# Side-chain substitutions in a nanobody against a Butyrivibrio YARHG domain

A proline that follows a pair of tyrosines in a surface loop marks the site examined here, on a YARHG domain-containing protein from Butyrivibrio. The binder is a 113-residue nanobody. All structures and binding effects are computed estimates that experiments would have to confirm.

Target sequence: MTEADLMWLSAQELTYARNEIYARHGFIFKSDELNEYFGSKSWYYPNPEFDGTLYGIEKSNALFIKDYQEKYNLQYKPN

Starting nanobody: EVQLVESGGGVVQPGGSLRLSCVASRIIVRNVKMAWYRQTPGNQRDWLATIFPETPNIYADSVKGRFTVSRDNAKNTVYLQMNSLRPEDTALYYCRDNKHGYWGQGTLVTVSS

A model of the two together, with the target as the first chain:
């Protein structure tokens, strides 16, 4: 993943892209906005056993997006 | 054509309970994600809960612990059990088929002294 992959995304789109990594493991969010959004996806099924721990490339990608958002002041706080 | 028909709305006192029903046709509710929403005049629809075929359901923070979604596959029906009702729960309640985006016509719940 590079900055070129992210440069056209809004703060909201970056937050959704980062949280999709967790959602694909069935993460259950505290945010109603994220739960509604990912709950509507055909591929999302809640898994309460997933504790939010990422490994390997998924961890690297989530951190890359988070660091990019901090570097360019592109934080978005979902409801 | 998919049809969703909500019922069970009415007038109830604060602290009361009410069970809403959503009867579906042309889809099998066992296999589909269904959601409940509500709307007050002049506002956007608020998401309340999503029921999943085989995994745990998820709830909006404002209704967690008070509202429960369930289904009866034999009746092809989804329910919203509402307990500890408050005046701010007064709204038009809709069910939705998340796969196709169909909505019911809504059922009115009024919580008033």
């Amino acid at each position: 993943m590079t900055e070129a992959d992210l440069m056209w995304l809004s703060a909201q789109e970056l937050t959704y892209a980062r949280n999709e990594i967790y959602a694909r493991h069935g993460f259950i969010f505290k945010s109603d906005e994220l739960n509604e959004y990912f709950g509507s996806k055909s591929w999302y099924y809640p898994n309460p056993e997933f504790d939010g721990t990422l490994y390997g490339i998924e961890k690297s990608n989530a951190l890359f997006i988070k660091d990019y958002q901090e570097k360019y002041n592109l934080q978005y706080k979902p409801n | 054509e998919v049809q969703l028909v909500e019922s069970g709305g009415g007038v109830v006192q604060p602290g009361g309970s009410l069970r809403l029903s959503c009867v579906a046709s042309r889809i099998i509710v066992r296999n589909v994600k269904m959601a409940w929403y509500r709307q007050t005049p002049g506002n956007q629809r608020d998401w309340l809960a999503t029921i999943f075929p085989e995994t745990p359901n998820i709830y909006a923070d404002s209704v967690k612990g008070r509202f429960t979604v369930s289904r009866d596959n034999a009746k092809n029906t989804v329910y919203l059990q509402m307990n500890s009702l408050r005046p701010e729960d007064t709204a038009l309640y809709y069910c939705r088929d998340n796969k196709h985006g169909y909505w019911g016509q809504g059922t009115l719940v009024t919580v008033s002294s």

Residues are numbered sequentially along each chain, not by an antibody scheme. At the start, nanobody F52, T55, P56 and I58 in CDR2 gather around the target loop containing Y44, Y45, P46 and P48. K33 in CDR1 hydrogen bonds to the target backbone, while framework residues Y37, W47 and D61 meet the helix bearing target D32, N35 and E36. Each mutant is compared with the parent sequence, meaning the best design up to that point.

## N to H at position 98

Once N to H at position 98 is introduced, the nanobody is predicted to bind neither more tightly nor more weakly. This CDR3 asparagine only grazes target G39 and S40. Histidine rests against S40, but that peripheral contact apparently adds little, and N98 stays.

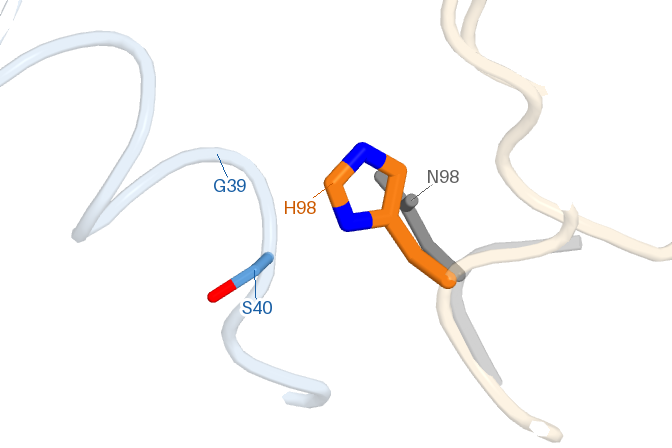
N to H at position 98 beside target G39 and S40, with the old side chain gray, the new one orange and target residues blue. Throughout, dashed lines are the polar contacts of just the one model drawn; the discussion ignores those that don't recur across predictions.

## K to D at position 33

In models of the complex, the mutant with K to D at position 33 binds far less favorably than the parent sequence. The lysine hydrogen bonds to the backbone of target G39, K41 and Y44 and lies against Y45. With aspartate, no reliable binding geometry emerges. A short, negative side chain probably cannot replace an ammonium group that donates to backbone carbonyls. K33 is retained.

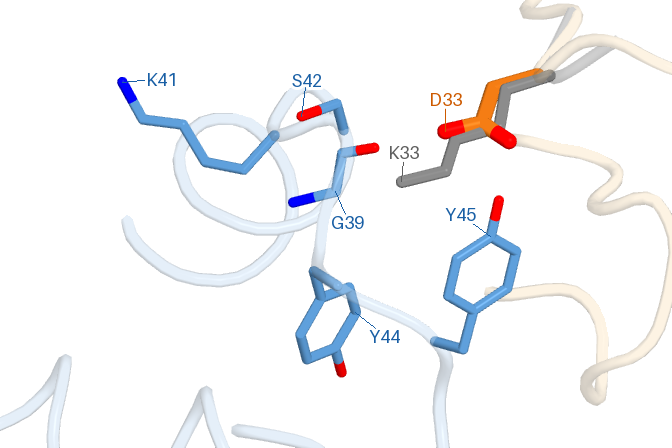
K to D at position 33, overlaid on the earlier pose, with target G39, K41, S42, Y44 and Y45.

## I to T at position 28 and P to I at position 56

In a word, the prediction for I to T at position 28 together with P to I at position 56 is better. Nanobody position 28, in CDR1, has no persistent target contact with either residue. At position 56, proline touches only target P48, whereas isoleucine also reaches P46. Broader nonpolar coverage is a plausible explanation, although this mutant cannot separate the substitutions. Both enter the parent sequence.

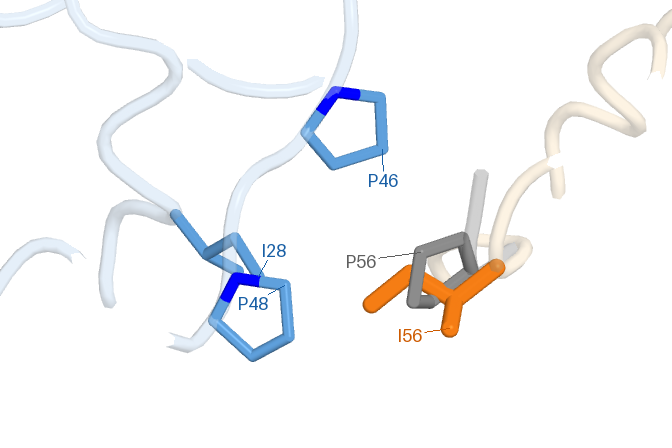
P to I at position 56, with target I28, P46 and P48.

## T to W at position 55

Making T to W at position 55 sends predicted binding sharply down. Threonine sits against target P46, and tryptophan touches both P46 and Y45. The added contact does not explain the loss, though the bulky indole may be hard to accommodate in this CDR2 turn. T55 remains.

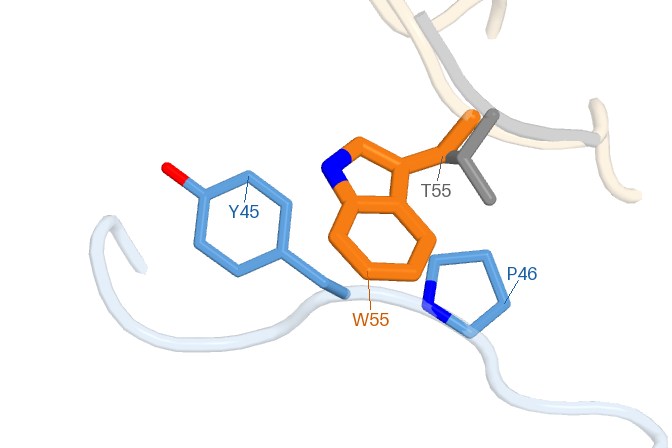
T to W at position 55, with target Y45 and P46.

## K to E at position 33

For K to E at position 33, the predicted outcome is a large loss of affinity. The lysine's hydrogen bonds to target G39, K41 and Y44 give way to a complex that cannot be modelled with confidence. Glutamate is longer than aspartate yet fails similarly, suggesting that extra reach cannot make up for a reversed charge and a missing donor. Lysine is kept.

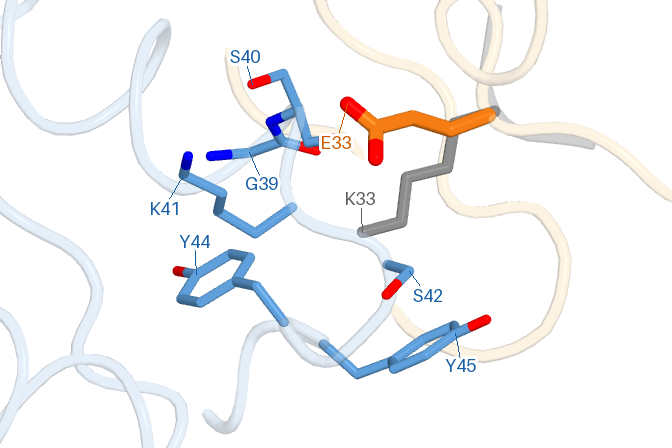
K to E at position 33, overlaid on the earlier pose, with target G39 to S42, Y44 and Y45.

## F to I at position 52

With F to I at position 52, interaction with the target is expected to be essentially unaffected. Phenylalanine lies against target Y44 and P46, while isoleucine meets Y45 and P46, and nanobody K33 loses its contact with Y45. Trading one tyrosine contact for another seems to be an even exchange, and the parent sequence stands.

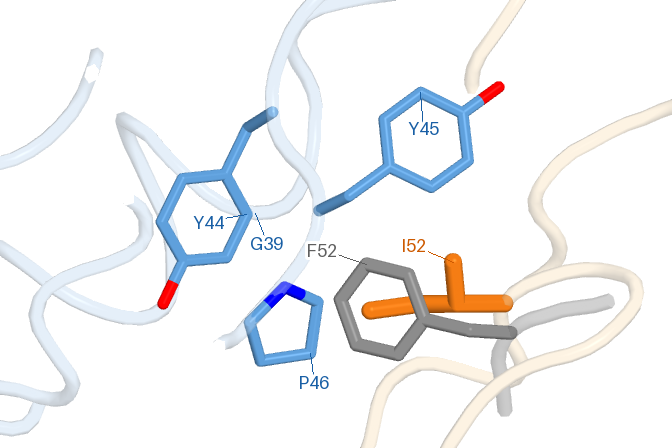
F to I at position 52, with target G39, Y44, Y45 and P46.

## F to Y at position 52

Once F to Y at position 52 is introduced, the nanobody becomes a tighter binder in the model. Tyrosine keeps the contacts with target Y44 and P46 and adds Y45. Nanobody P53 also settles against Y45, and I56 and I58 reach target I28. The new hydroxyl forms no evident hydrogen bond with the target, so the gain may come from a closer overall fit of CDR2. Y52 joins the parent sequence.

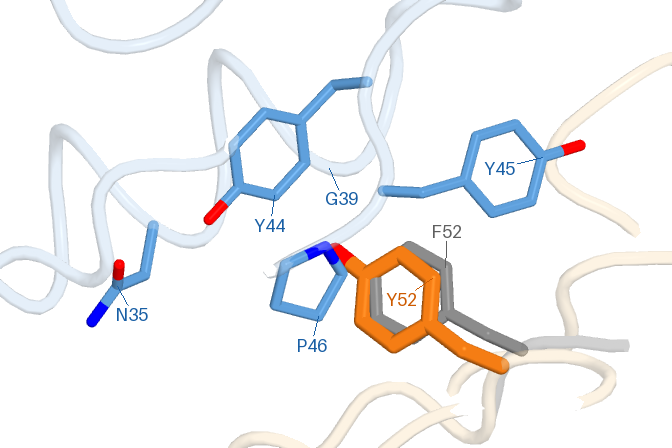
F to Y at position 52, with target N35, G39, Y44, Y45 and P46.

## T to G at position 55

The modelled mutant with T to G at position 55 binds much less favorably than the parent sequence. With Y52 in place, T55 both touches target P46 and hydrogen bonds to its backbone. Glycine holds no lasting contact, and nanobody Y52 and I56 lose target Y45 and I28, respectively. Threonine probably anchors the turn in a way that neither flexible glycine nor bulky tryptophan can, and it is retained.

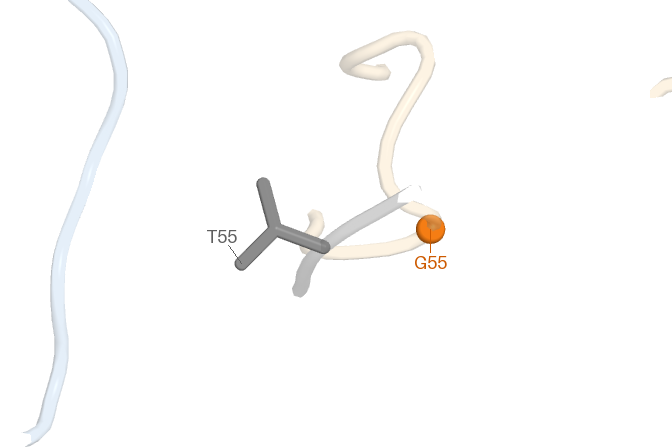
T to G at position 55, with the old binder overlaid on the new pose and no target residue near enough to draw.

## T to I at position 55 and I to F at position 56

Summed up briefly, T to I at position 55 with I to F at position 56 is predicted to be much worse. In the parent sequence, T55 hydrogen bonds to target P46, and I56 covers target I28, P46 and P48. The mutant has no dependable placement on the target. Loss of the hydroxyl, crowding by the ring, or both could be responsible, and neither substitution is kept.

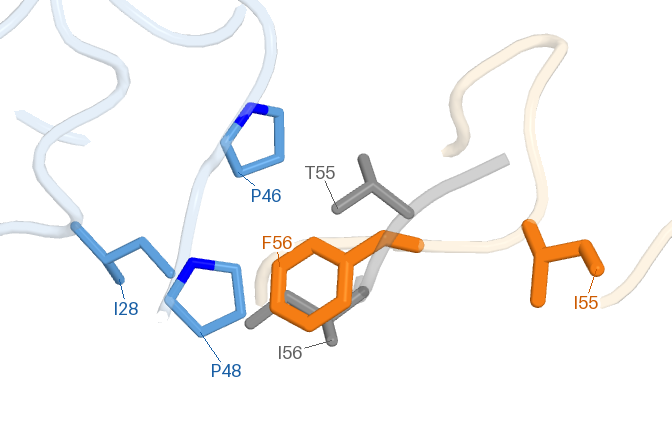
T to I at position 55 and I to F at position 56, with target I28, P46 and P48.

## N to L at position 98

If N to L is made at position 98, predicted binding stays about where it was. Leucine, like asparagine, merely brushes target G39 and S40. Nanobody P53 loses target Y45 and I56 loses target I28 without apparent cost, suggesting that these contacts are secondary. The parent sequence is unchanged.

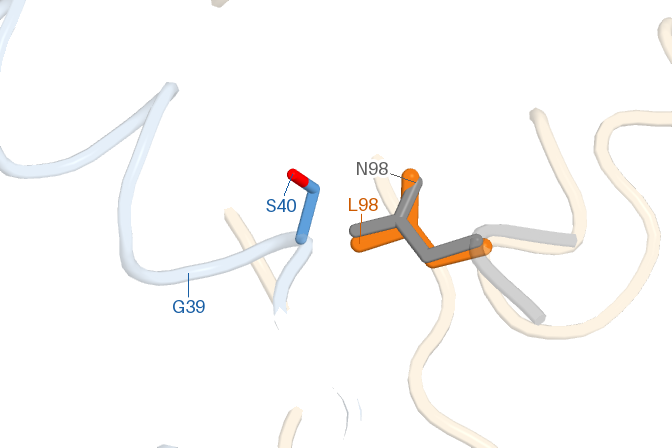
N to L at position 98, with target G39 and S40.

## I to W at position 56

The computed result of I to W at position 56 is a steep drop in affinity. Tryptophan retains target P46 and P48 but not I28. The hydrogen bond to the backbone of target G39 passes from nanobody K33 to Y52, which now also lies against G39, and P53 leaves target Y45. The large ring appears to shift the interface well beyond its own position. I56 stays.

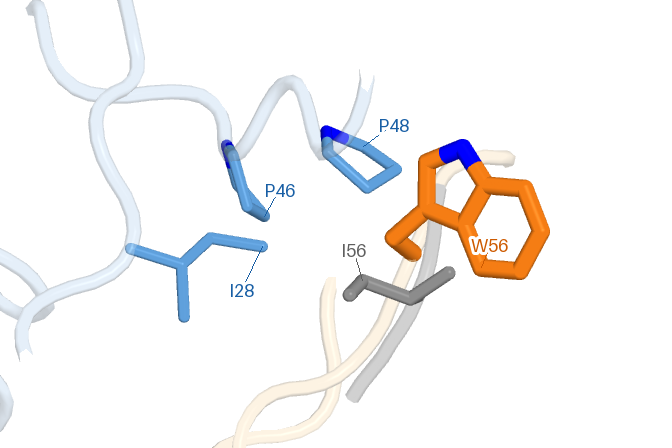
I to W at position 56, with target I28, P46 and P48.

## I to V at position 56

Under I to V at position 56, the predicted interaction is largely unaltered. Valine also gives up target I28 while keeping P46 and P48, but it leaves the other contacts intact. A compact, branched side chain over the prolines thus seems sufficient. With no gain, isoleucine remains.

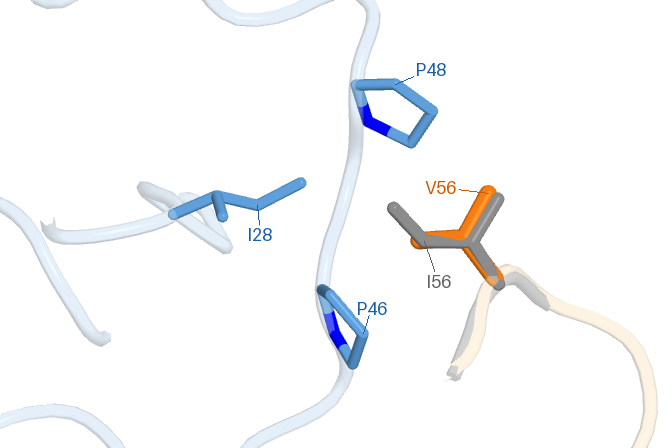
I to V at position 56, with target I28, P46 and P48.

## Y to K at position 59

With Y to K at position 59 introduced, the nanobody is predicted to be a far weaker binder. This CDR2 tyrosine only skims target D32, yet the lysine mutant yields no trustworthy docked structure, even though its charge could complement that aspartate. So slight a contact does not explain the loss, and the tyrosine may instead support the nanobody's own structure. Y59 is kept.

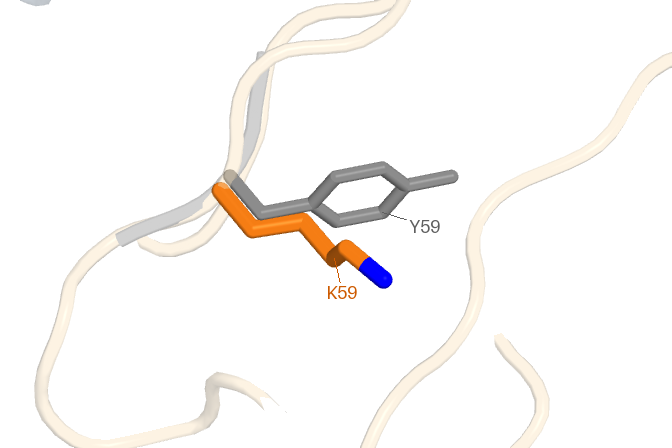
Y to K at position 59, with no target residue near enough to draw.

## Y to Q at position 52 and Y to F at position 59

In the computed complex, the mutant with Y to Q at position 52 and Y to F at position 59 binds less favorably than the parent sequence. Glutamine keeps target P46 but loses Y44 and Y45, while F59 remains marginal to target D32. Nanobody P53 and I58 lose target Y45 and I28, respectively, although T55 gains Y45 and N98 gains S40. Reduced packing at position 52 is a plausible cause, but the effects are not separated. Neither substitution is adopted.

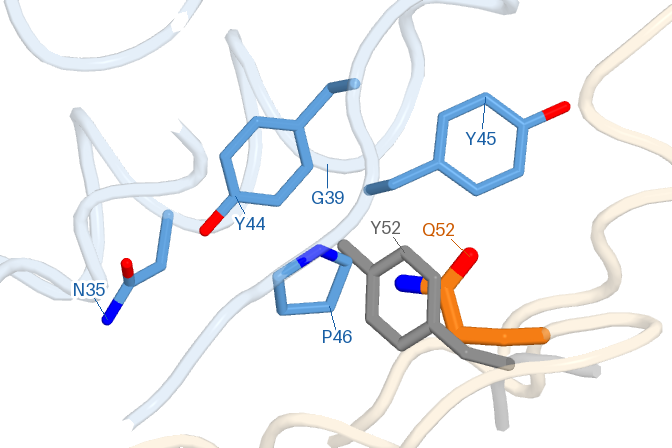
Y to Q at position 52, with target N35, G39, Y44, Y45 and P46.

## Y to F at position 59 and N to D at position 98

The short verdict on Y to F at position 59 with N to D at position 98 is much worse, as modelled. F59 still grazes target D32, and D98 grazes S40 but no longer G39. These small changes do not account for the result. The missing hydroxyl or the new negative charge near the target's acidic helix could contribute, and both substitutions are dropped.

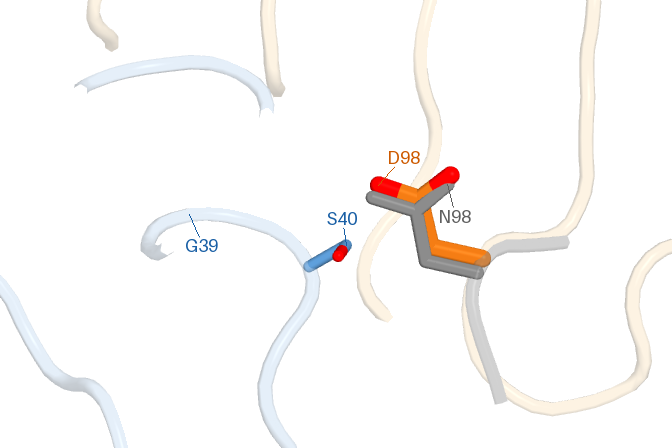
N to D at position 98, with target G39 and S40.

## Y to V at position 52

Making Y to V at position 52 lowers predicted binding. Valine touches target Y45 and P46 but not Y44. Nanobody T55 picks up target Y45 as P53 loses it, and both I56 and I58 lose target I28. Of the residues tried here, only tyrosine spans Y44, Y45 and P46 together, which may explain its advantage. Y52 remains.

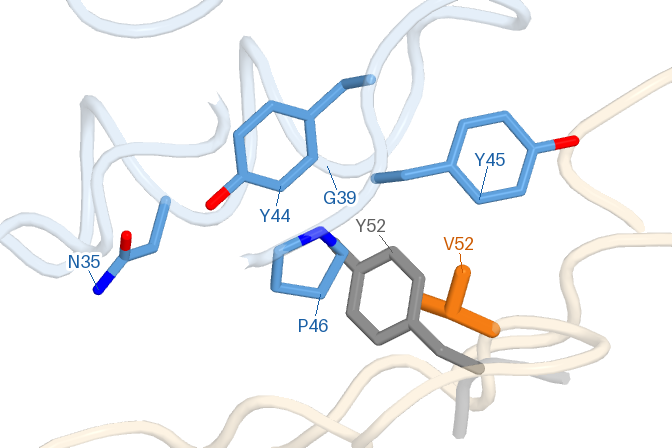
Y to V at position 52, with target N35, G39, Y44, Y45 and P46.

## T to G at position 55 and I to V at position 56

For T to G at position 55 with I to V at position 56, a large loss of affinity is predicted. Glycine again forfeits the hydrogen bond and packing with target P46, and nanobody Y52 loses target Y45. Valine keeps P46 and P48 but not I28. Because valine alone is neutral and glycine alone is strongly unfavorable, glycine is the likely cause. The parent sequence stands.

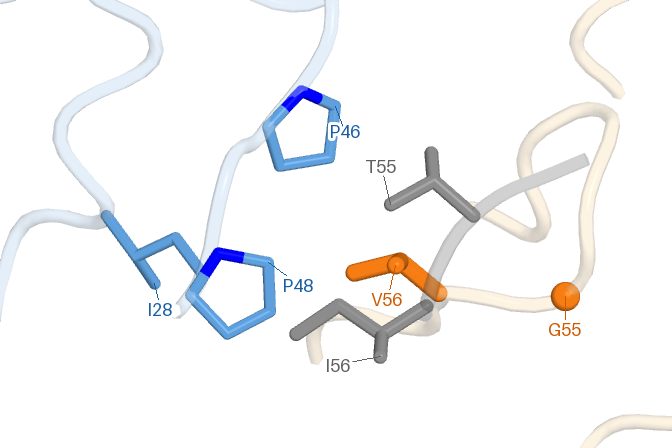
T to G at position 55 and I to V at position 56, with target I28, P46 and P48.

## I to P at position 56

With I to P at position 56, interaction with the target is predicted to be disfavored. Restoring the original proline leaves only target P48 in contact, without I28 or P46. Nanobody T55 loses its hydrogen bond to P46, P53 leaves target Y45, and Y52 replaces K33 in bonding to target G39. Since nanobody T28 is still present, this supports a contribution from I56 to the earlier paired gain. Isoleucine is retained.

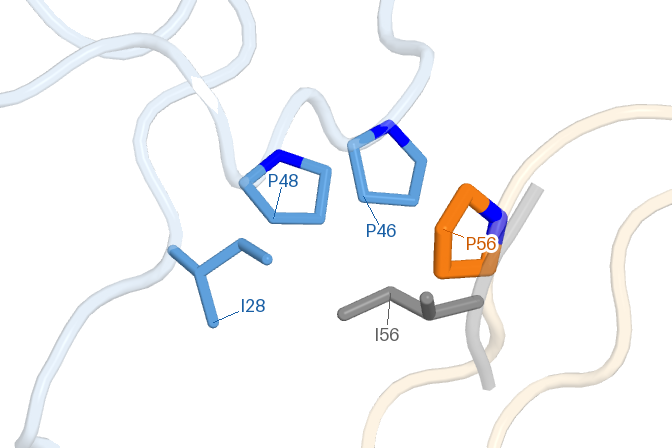
I to P at position 56, with target I28, P46 and P48.

## The resulting design and the preferences of the site

The best design carries I to T at position 28, F to Y at position 52 and P to I at position 56. It is predicted to bind better than the starting nanobody, with a confidently modelled interface.

Final nanobody: EVQLVESGGGVVQPGGSLRLSCVASRITVRNVKMAWYRQTPGNQRDWLATIYPETINIYADSVKGRFTVSRDNAKNTVYLQMNSLRPEDTALYYCRDNKHGYWGQGTLVTVSS

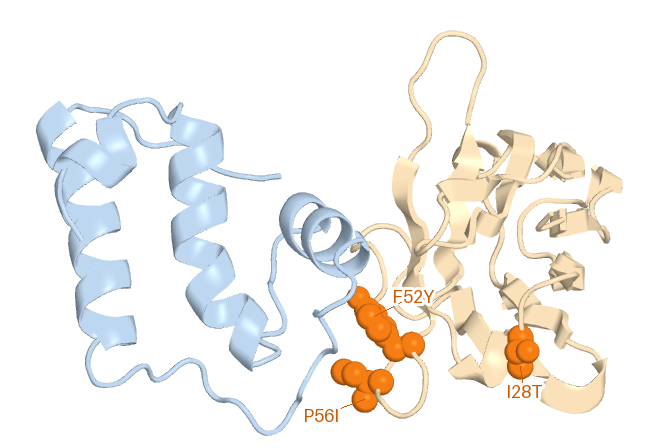
The final complex, with the target pale blue, the nanobody pale orange and side chains that differ from the start as orange spheres.

The predictions favor lysine at nanobody position 33, donating hydrogen bonds to the backbone of target G39, K41 and Y44. Around target P46, they favor tyrosine at position 52 to span the neighboring aromatics, threonine at 55 to pack and hydrogen bond, and isoleucine or valine at 56 to cover both P46 and P48. Nanobody I58 adds nonpolar contact, and Y37, W47 and D61 engage the target helix, although none of these is varied here. Position 98 accepts asparagine, histidine or leucine, while position 59 is safest as tyrosine despite its slight contact.

The models disfavor acidic residues at position 33, valine in place of tyrosine at 52, glycine or tryptophan at 55, tryptophan or proline at 56, and lysine at 59. Overall, they favor a close CDR2 fit around the target's proline that preserves the backbone hydrogen bonds, with no reward for bulk alone.